The starting design is a 93-residue minibinder that lays its first helix across the β-strands of its target, the UPF0201 protein Mvol_0153 from Methanococcus voltae.

Target sequence: MIINLRAFLKPTESYEKVAKAITNIFPDAELTLKDGKYVLGTAKNINVFKKLLRTQEILDTGRMVLERGVSDNLTKFYINKQAAFSKMLNFDKDVHGGIKVSILIDENDEENFEKYAKLTGVEDEKDINPVLYHIIKDIAPKTKNGYIINEDEL

Starting design: MDENFLELQFDLVDLFFDNKGKKVGMNLKEEDGKLTIIVKLGRRRLIEIDYDPEKGIFDVRYFKKKKEIDSVEINENDLDKIVDFVKKYIKEN

The two are predicted to dock like this:
């Protein structure tokens, strides 16, 4: 998967603090400052984001946010900069838009899905790319009574 | 990471959500220092956006049924013109 990152740099914010907010959530992020206004970056490691959804007990919220941001083979959402600076997820963007996140599938994701689909079959109840839907289920599985459920058994 | 290539990806994502109701996606490729976005428009239509960072030029081509229909070369400083080209063909029936 490919994780794209953009954050506005407010006049009162430093690049170092905004970069730390991003890398707290996406530790492998490669970041740059464009035009003195935008922090731009890419990452591949979703594991801290996945862990925070679980430890904060916000898997259902994370699932809803990921599904709402879908366009075919990508999803977009925002996370709060101040929460991220404190190593926390919050999906309410700040006044200036937060950290914009786009998750795109890559060739490796498509290859793995074709192998999986041949072995198990896939139901498409939503108008989204099946590879992306599988990734969303892995990042933010549904819960029932506070327990993660297996959506393939529903 | 190339800043213009990444900025264009965000601009395209914004365009896709402004055109909600169309199933538009994109694939990324990198080969021999060349960077490519494939915008998938559906109905056997796509836009290939090839970027050579050394030349500072985007080569933007629209294909329908594997045939090149339209193309333009756009300077890396004019990302809005690339977005306008893509916007033109998102709305095509």

Along that helix, binder Leu6 and Phe10 rest near target Asn4 and Leu40, while binder Asp14 pairs with target Arg6 and Lys100. The binder's first strand makes backbone hydrogen bonds to target loop residues Ser71 and Asn73. All structures and outcomes here are computed, not measured in a laboratory. Each candidate carries binder mutations and is compared with the parent, the best design so far.

The first candidate combines Leu6Gln, Leu28Met and Lys40Thr. Helical Leu6 covers target Asn4, Leu40, Gly41 and Thr42; on the binder's strands, Leu28 touches target Ile2 and Leu104, and Lys40 pairs with target Asp72. The set is predicted to impair binding severely. The pose shifts, and Gln6 and Met28 only graze the target, suggesting that lost packing matters.

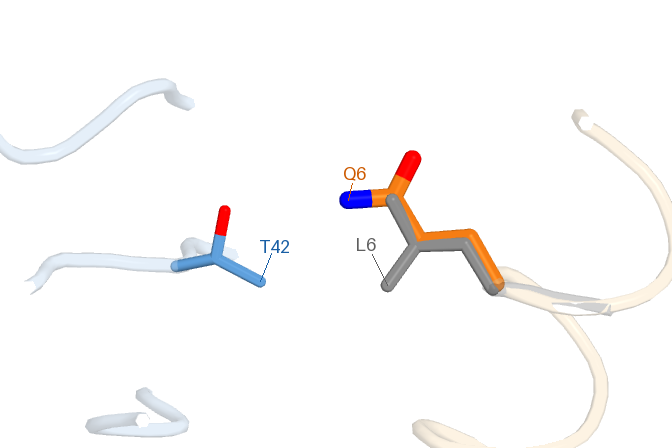
Leu6Gln beside target Thr42, with the old binder overlaid on the new pose, the old side chain gray, the new orange and target residues blue. Here and below, any dashes link polar atoms that lie close in one sampled model; some don't hold up in repeat predictions, and the text doesn't count them.

Next, Leu6Phe comes with Phe16Met, replacing a helix residue that leans on target Leu74. Predicted binding is greatly impaired, and no reliable pose emerges. A ring may be too bulky at position 6, though either mutation could be responsible.

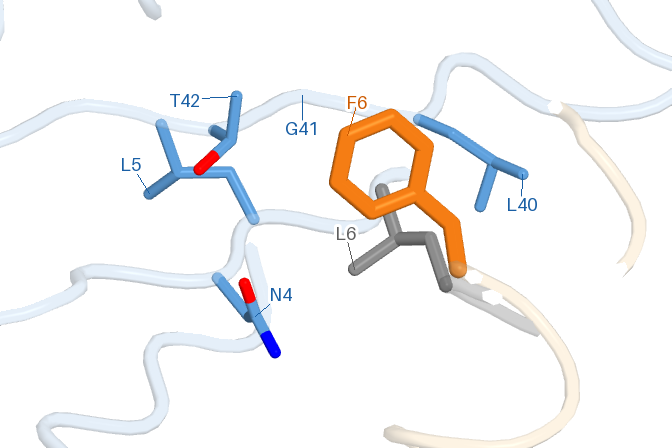
Leu6Phe with target Asn4, Leu40 and Thr42.

Consider Glu7Gln, Phe16Tyr and Leu28Gln, where helical Glu7 only brushes target Lys34 and Leu40. Binding is predicted to stay about the same. Tyr16 leaves target Leu74, but Gln7 packs against target Lys34 and Gln28 hydrogen-bonds to target Asn4, so gains may offset losses.

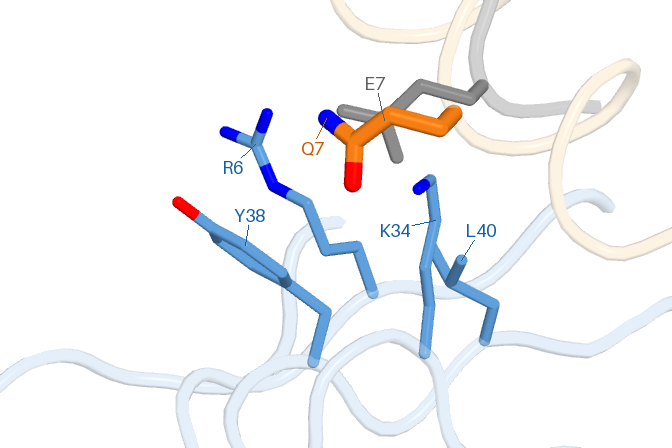
Glu7Gln with target Arg6, Lys34, Tyr38 and Leu40.

Leu6Ala and Val13Ala shorten two helix side chains, the latter touching target Leu74 and Lys76. Together they are predicted to impair binding sharply. Ala6 makes no lasting contact and Ala13 keeps only target Leu74; methyl groups probably cannot fill the space.

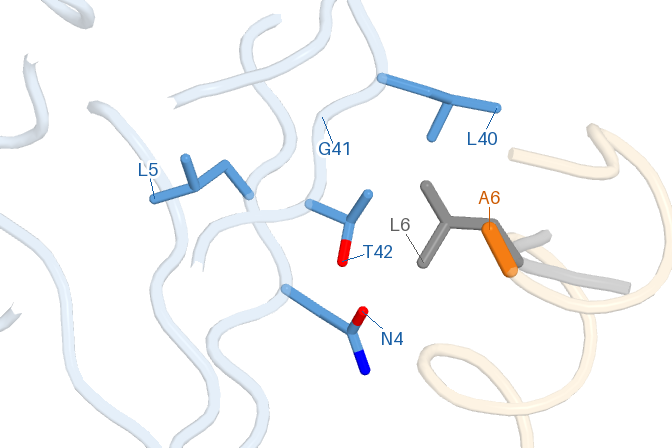
Leu6Ala with target Asn4, Leu40 and Thr42.

Asn4Val, Gln9Ile and Asn27Phe replace residues that hydrogen-bond to target Lys34, Asn4 and Asn73, respectively. The prediction is heavily impaired binding. Phe27 packs against target Asn73 and Ile105, but nonpolar side chains cannot supply the lost hydrogen bonds, a plausible cost.

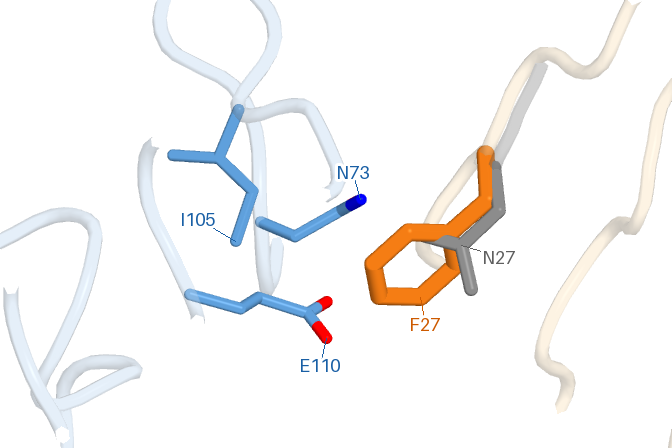
Asn27Phe with target Asn73, Ile105 and Glu110.

Phe10Tyr is paired with Val24Ile. Phe10 lies against target Asn4, Leu5, Arg6, Leu40 and Lys100, while Val24 bonds through its backbone to target Ser71. This candidate is predicted to impair binding greatly. Ile24 keeps that bond, but Tyr10 hydrogen-bonds to target Gly41 and Thr42 in a shifted pose. Its hydroxyl may favor a poorer placement.

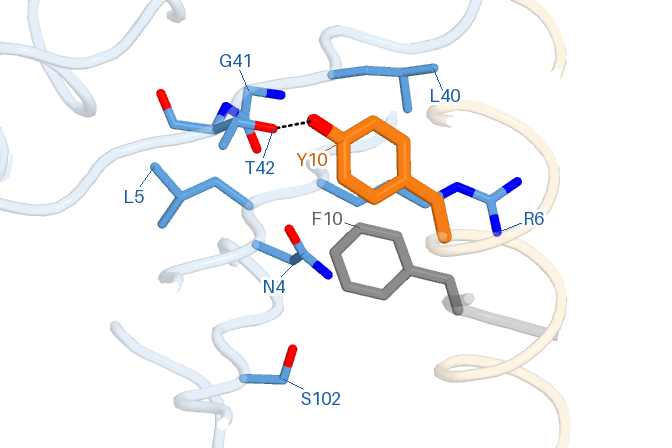
Phe10Tyr with target Asn4, Arg6, Leu40, Gly41 and Thr42.

Leu6Met, Gln9Pro and Asn27Phe revisit positions facing target Leu40, Asn4 and Asn73. Modelled binding is badly impaired, with no dependable pose. Proline is a natural suspect, since it lacks the backbone hydrogen that a helix needs.

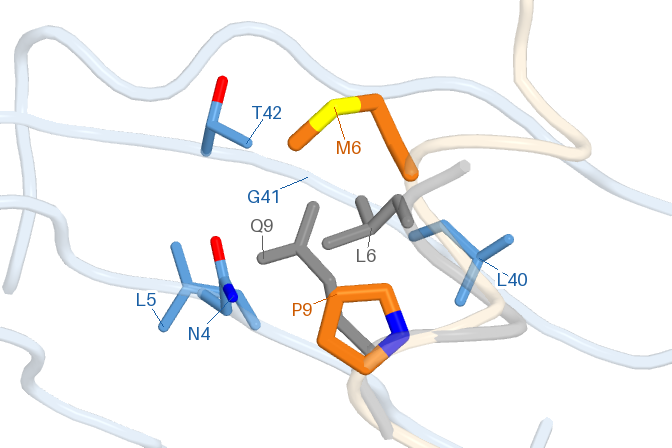
Leu6Met and Gln9Pro, overlaid on the parent's pose, with target Asn4, Leu40 and Thr42.

Now take Glu3Arg, Asp14Leu and Met26Leu. Helical Glu3 hydrogen-bonds to target Thr32, Asp14 forms its salt bridges, and the strand residue Met26 covers target Leu74 and Leu104. A severe impairment of binding is predicted, and the placement is uncertain. Removing acids near the target's basic residues may contribute.

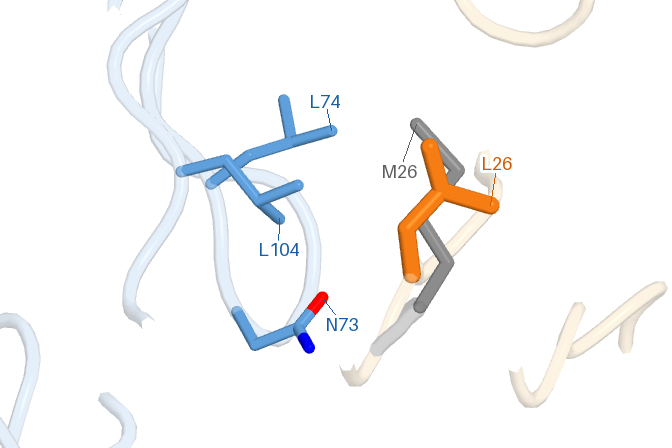
Met26Leu with target Asn73, Leu74 and Leu104.

Gln9His and Val13Ile alter the helix where it meets target Asn4, Leu74 and Lys76. Predicted binding is essentially unchanged. His9 hydrogen-bonds to target Asn4 and Ser102, apparently taking over glutamine's role, while Ile13 retains target Lys76.

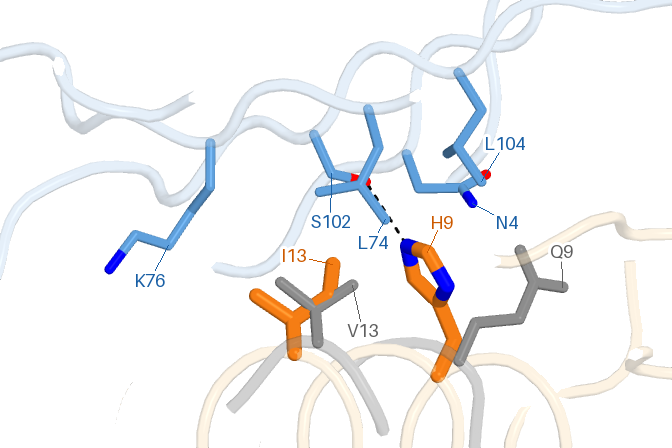
Gln9His and Val13Ile with target Asn4, Leu74, Lys76 and Ser102.

Phe16Met and Leu28Lys replace side chains touching target Leu74, Ile2 and Leu104. They are predicted to impair binding markedly. Both new residues hardly reach the target, and binder Met26 loses its packing too, perhaps because a charge sits poorly beside this nonpolar patch.

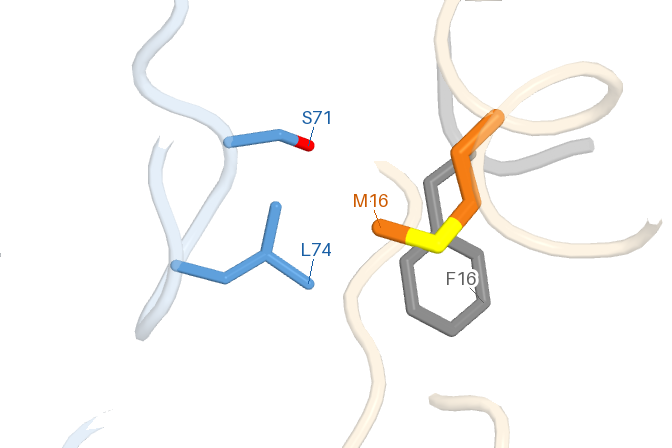
Phe16Met with target Ser71 and Leu74.

Glu3Arg returns with Gln9Asn, changing the hydrogen-bond partners of target Thr32 and Asn4. Binding is predicted to be greatly impaired, and no trustworthy pose appears. Arginine may be repelled by target Lys34, or asparagine may be too short.

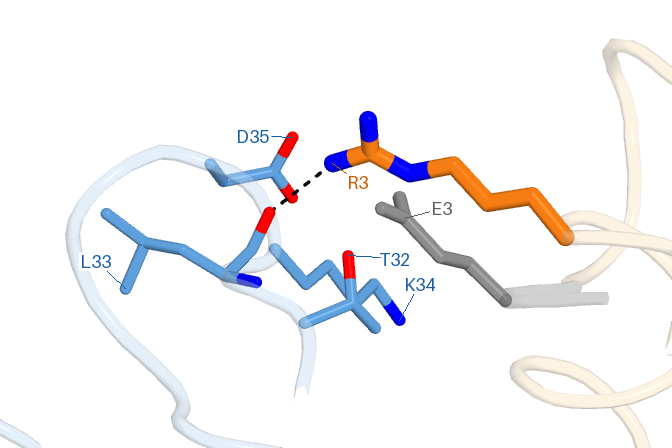
Glu3Arg with target Thr32 and Lys34.

Glu7Trp and Phe10Met change a residue that skims target Lys34 and Leu40 and one that packs broadly around target Arg6. The pair is predicted to improve binding and becomes the parent. Trp7 spreads over target Arg6, Lys34, Tyr38 and Leu40. Met10 gives up target Leu40 but adds a backbone-mediated hydrogen bond with target Lys100, and binder Asp11 now pairs with target Arg6. The broad indole probably covers underused surface, with flexible methionine accommodating it, though their contributions cannot be separated.

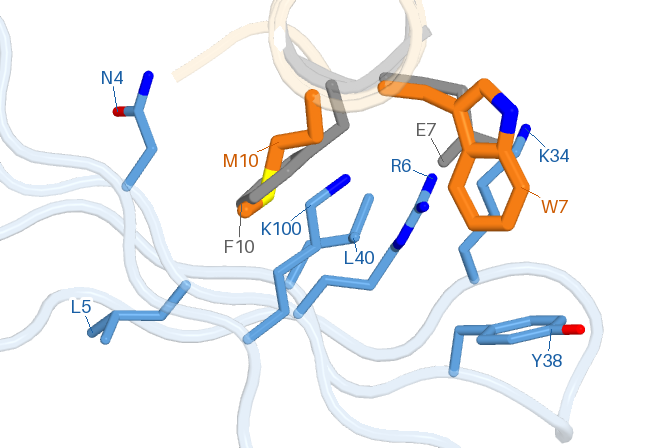
Glu7Trp and Phe10Met with target Arg6, Lys34, Tyr38, Leu40 and Lys100.

On this parent come Glu3Gln, Phe16Tyr and Lys23Asp. Glu3 touches target Thr32, Phe16 touches target Leu74, and the loop residue Lys23 pairs with target Asp127. The combination is predicted to impair binding severely, leaving the pose unresolved. Tyr16 was tolerated in other company, so the charge changes are likelier causes.

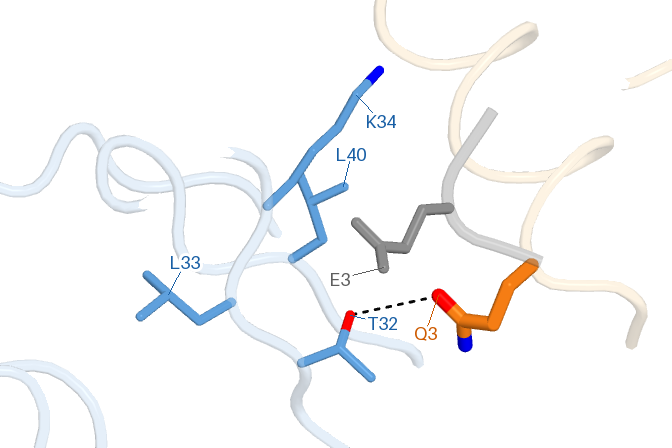
Glu3Gln with target Thr32, Lys34 and Leu40.

Phe17Leu, Val24Leu and Ile47Val follow. Helical Phe17 meets target Gly69 and Lys76, Val24 bonds to target Ser71, and Ile47, on the third strand, has no lasting target contact. Predicted binding improves, and all three mutations carry forward. Their contacts remain the same and do not explain the gain.

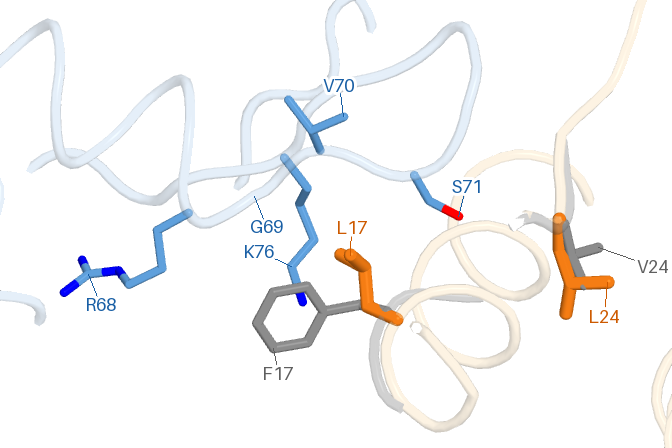
Phe17Leu and Val24Leu with target Gly69, Ser71 and Lys76.

Leu6Ile and Lys40Met change the residue covering target Asn4, Leu40 and Gly41 and the partner of target Asp72. This candidate is predicted to improve binding, making it the new parent. Ile6 packs on target Asn4, Leu40 and Thr42, while Met40 makes no steady contact and binder Lys23 loses its salt bridge. Isoleucine's branching may fit the strands better, and those salt bridges appear dispensable.

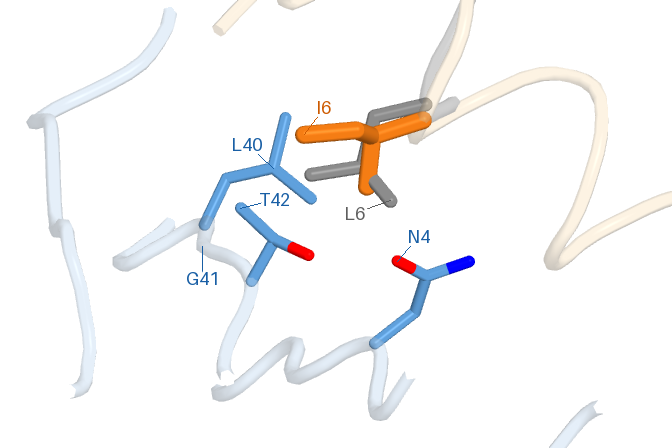
Leu6Ile with target Asn4, Leu40, Gly41 and Thr42.

Next are Glu3Tyr, Lys20Gln and Met26Asn. Glu3 hydrogen-bonds to target Thr32, the loop residue Lys20 bonds to the backbone of target Arg68, and Met26 covers target Leu74 and Leu104. Binding is predicted to be heavily impaired, without a credible pose. Losing the acid or methionine's long nonpolar chain could explain this.

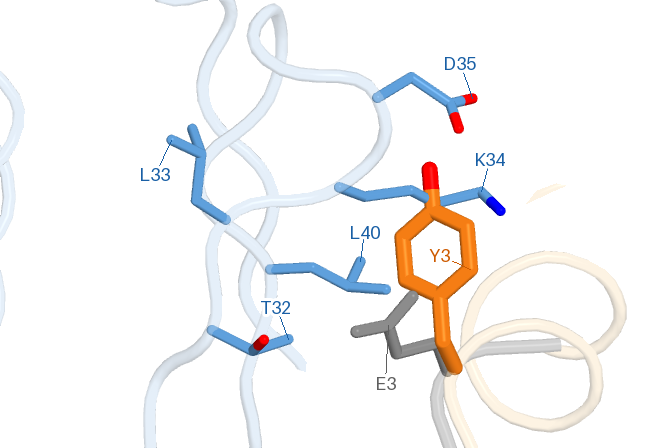
Glu3Tyr, overlaid on the parent's pose, with target Thr32, Lys34 and Leu40.

Gly25Phe and Asn27Tyr enlarge first-strand residues that lightly touch the target around Asn73. They are predicted to impair binding. Phe25 packs against target Asp72 and Asn73, but Tyr27 gains little, and binder Glu3 loses its hydrogen bond. Bulk at this end may unsettle the helix's distant contacts.

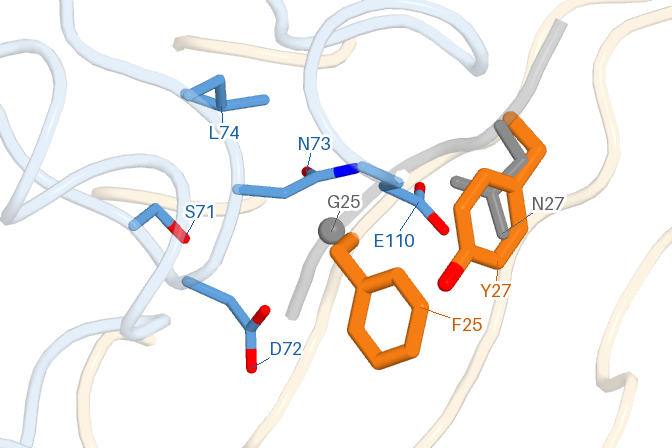
Gly25Phe and Asn27Tyr with target Ser71, Asp72, Asn73 and Glu110.

The best design carries Leu6Ile, Glu7Trp, Phe10Met, Phe17Leu, Val24Leu, Lys40Met and Ile47Val. It is predicted to improve binding greatly over the start, with a confidently modelled interface.

Final design: MDENFIWLQMDLVDLFLDNKGKKLGMNLKEEDGKLTIIVMLGRRRLVEIDYDPEKGIFDVRYFKKKKEIDSVEINENDLDKIVDFVKKYIKEN

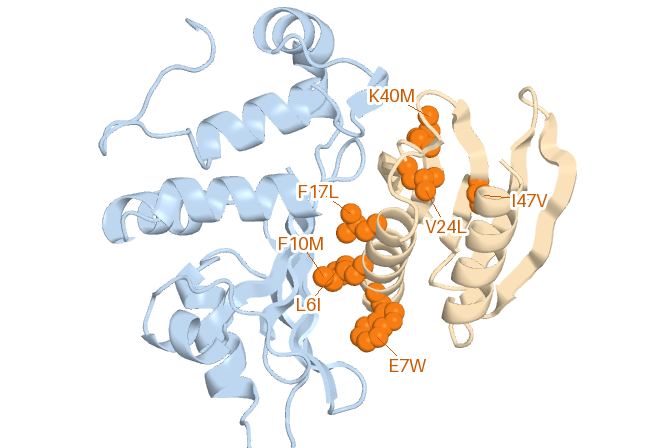
The final complex, with the target pale blue, the binder pale orange and side chains that differ from the start as orange spheres.

For this target, the predictions favor a helix with closely fitted nonpolar side chains: Ile6 against target Leu40, broad Trp7 near target Tyr38, flexible Met10 beside target Arg6, and Val13 and Leu17 against target Lys76. Around them, they favor acids at binder positions 11 and 14 facing target Arg6, Lys76 and Lys100, Glu3 at target Thr32, and glutamine or histidine at binder position 9 to bond with target Asn4. The binder's first strand should keep its backbone bonds to target Ser71 and Asn73, with Met26 over target Leu74 and Leu104.

Because mutations came in groups, the cautions are tentative. The predictions disfavor tiny, polar, aromatic or unbranched replacements at binder position 6, proline within the helix, tyrosine at 10, lysine at 28, paired aromatics at 25 and 27, and any tested replacement of Glu3 or Met26.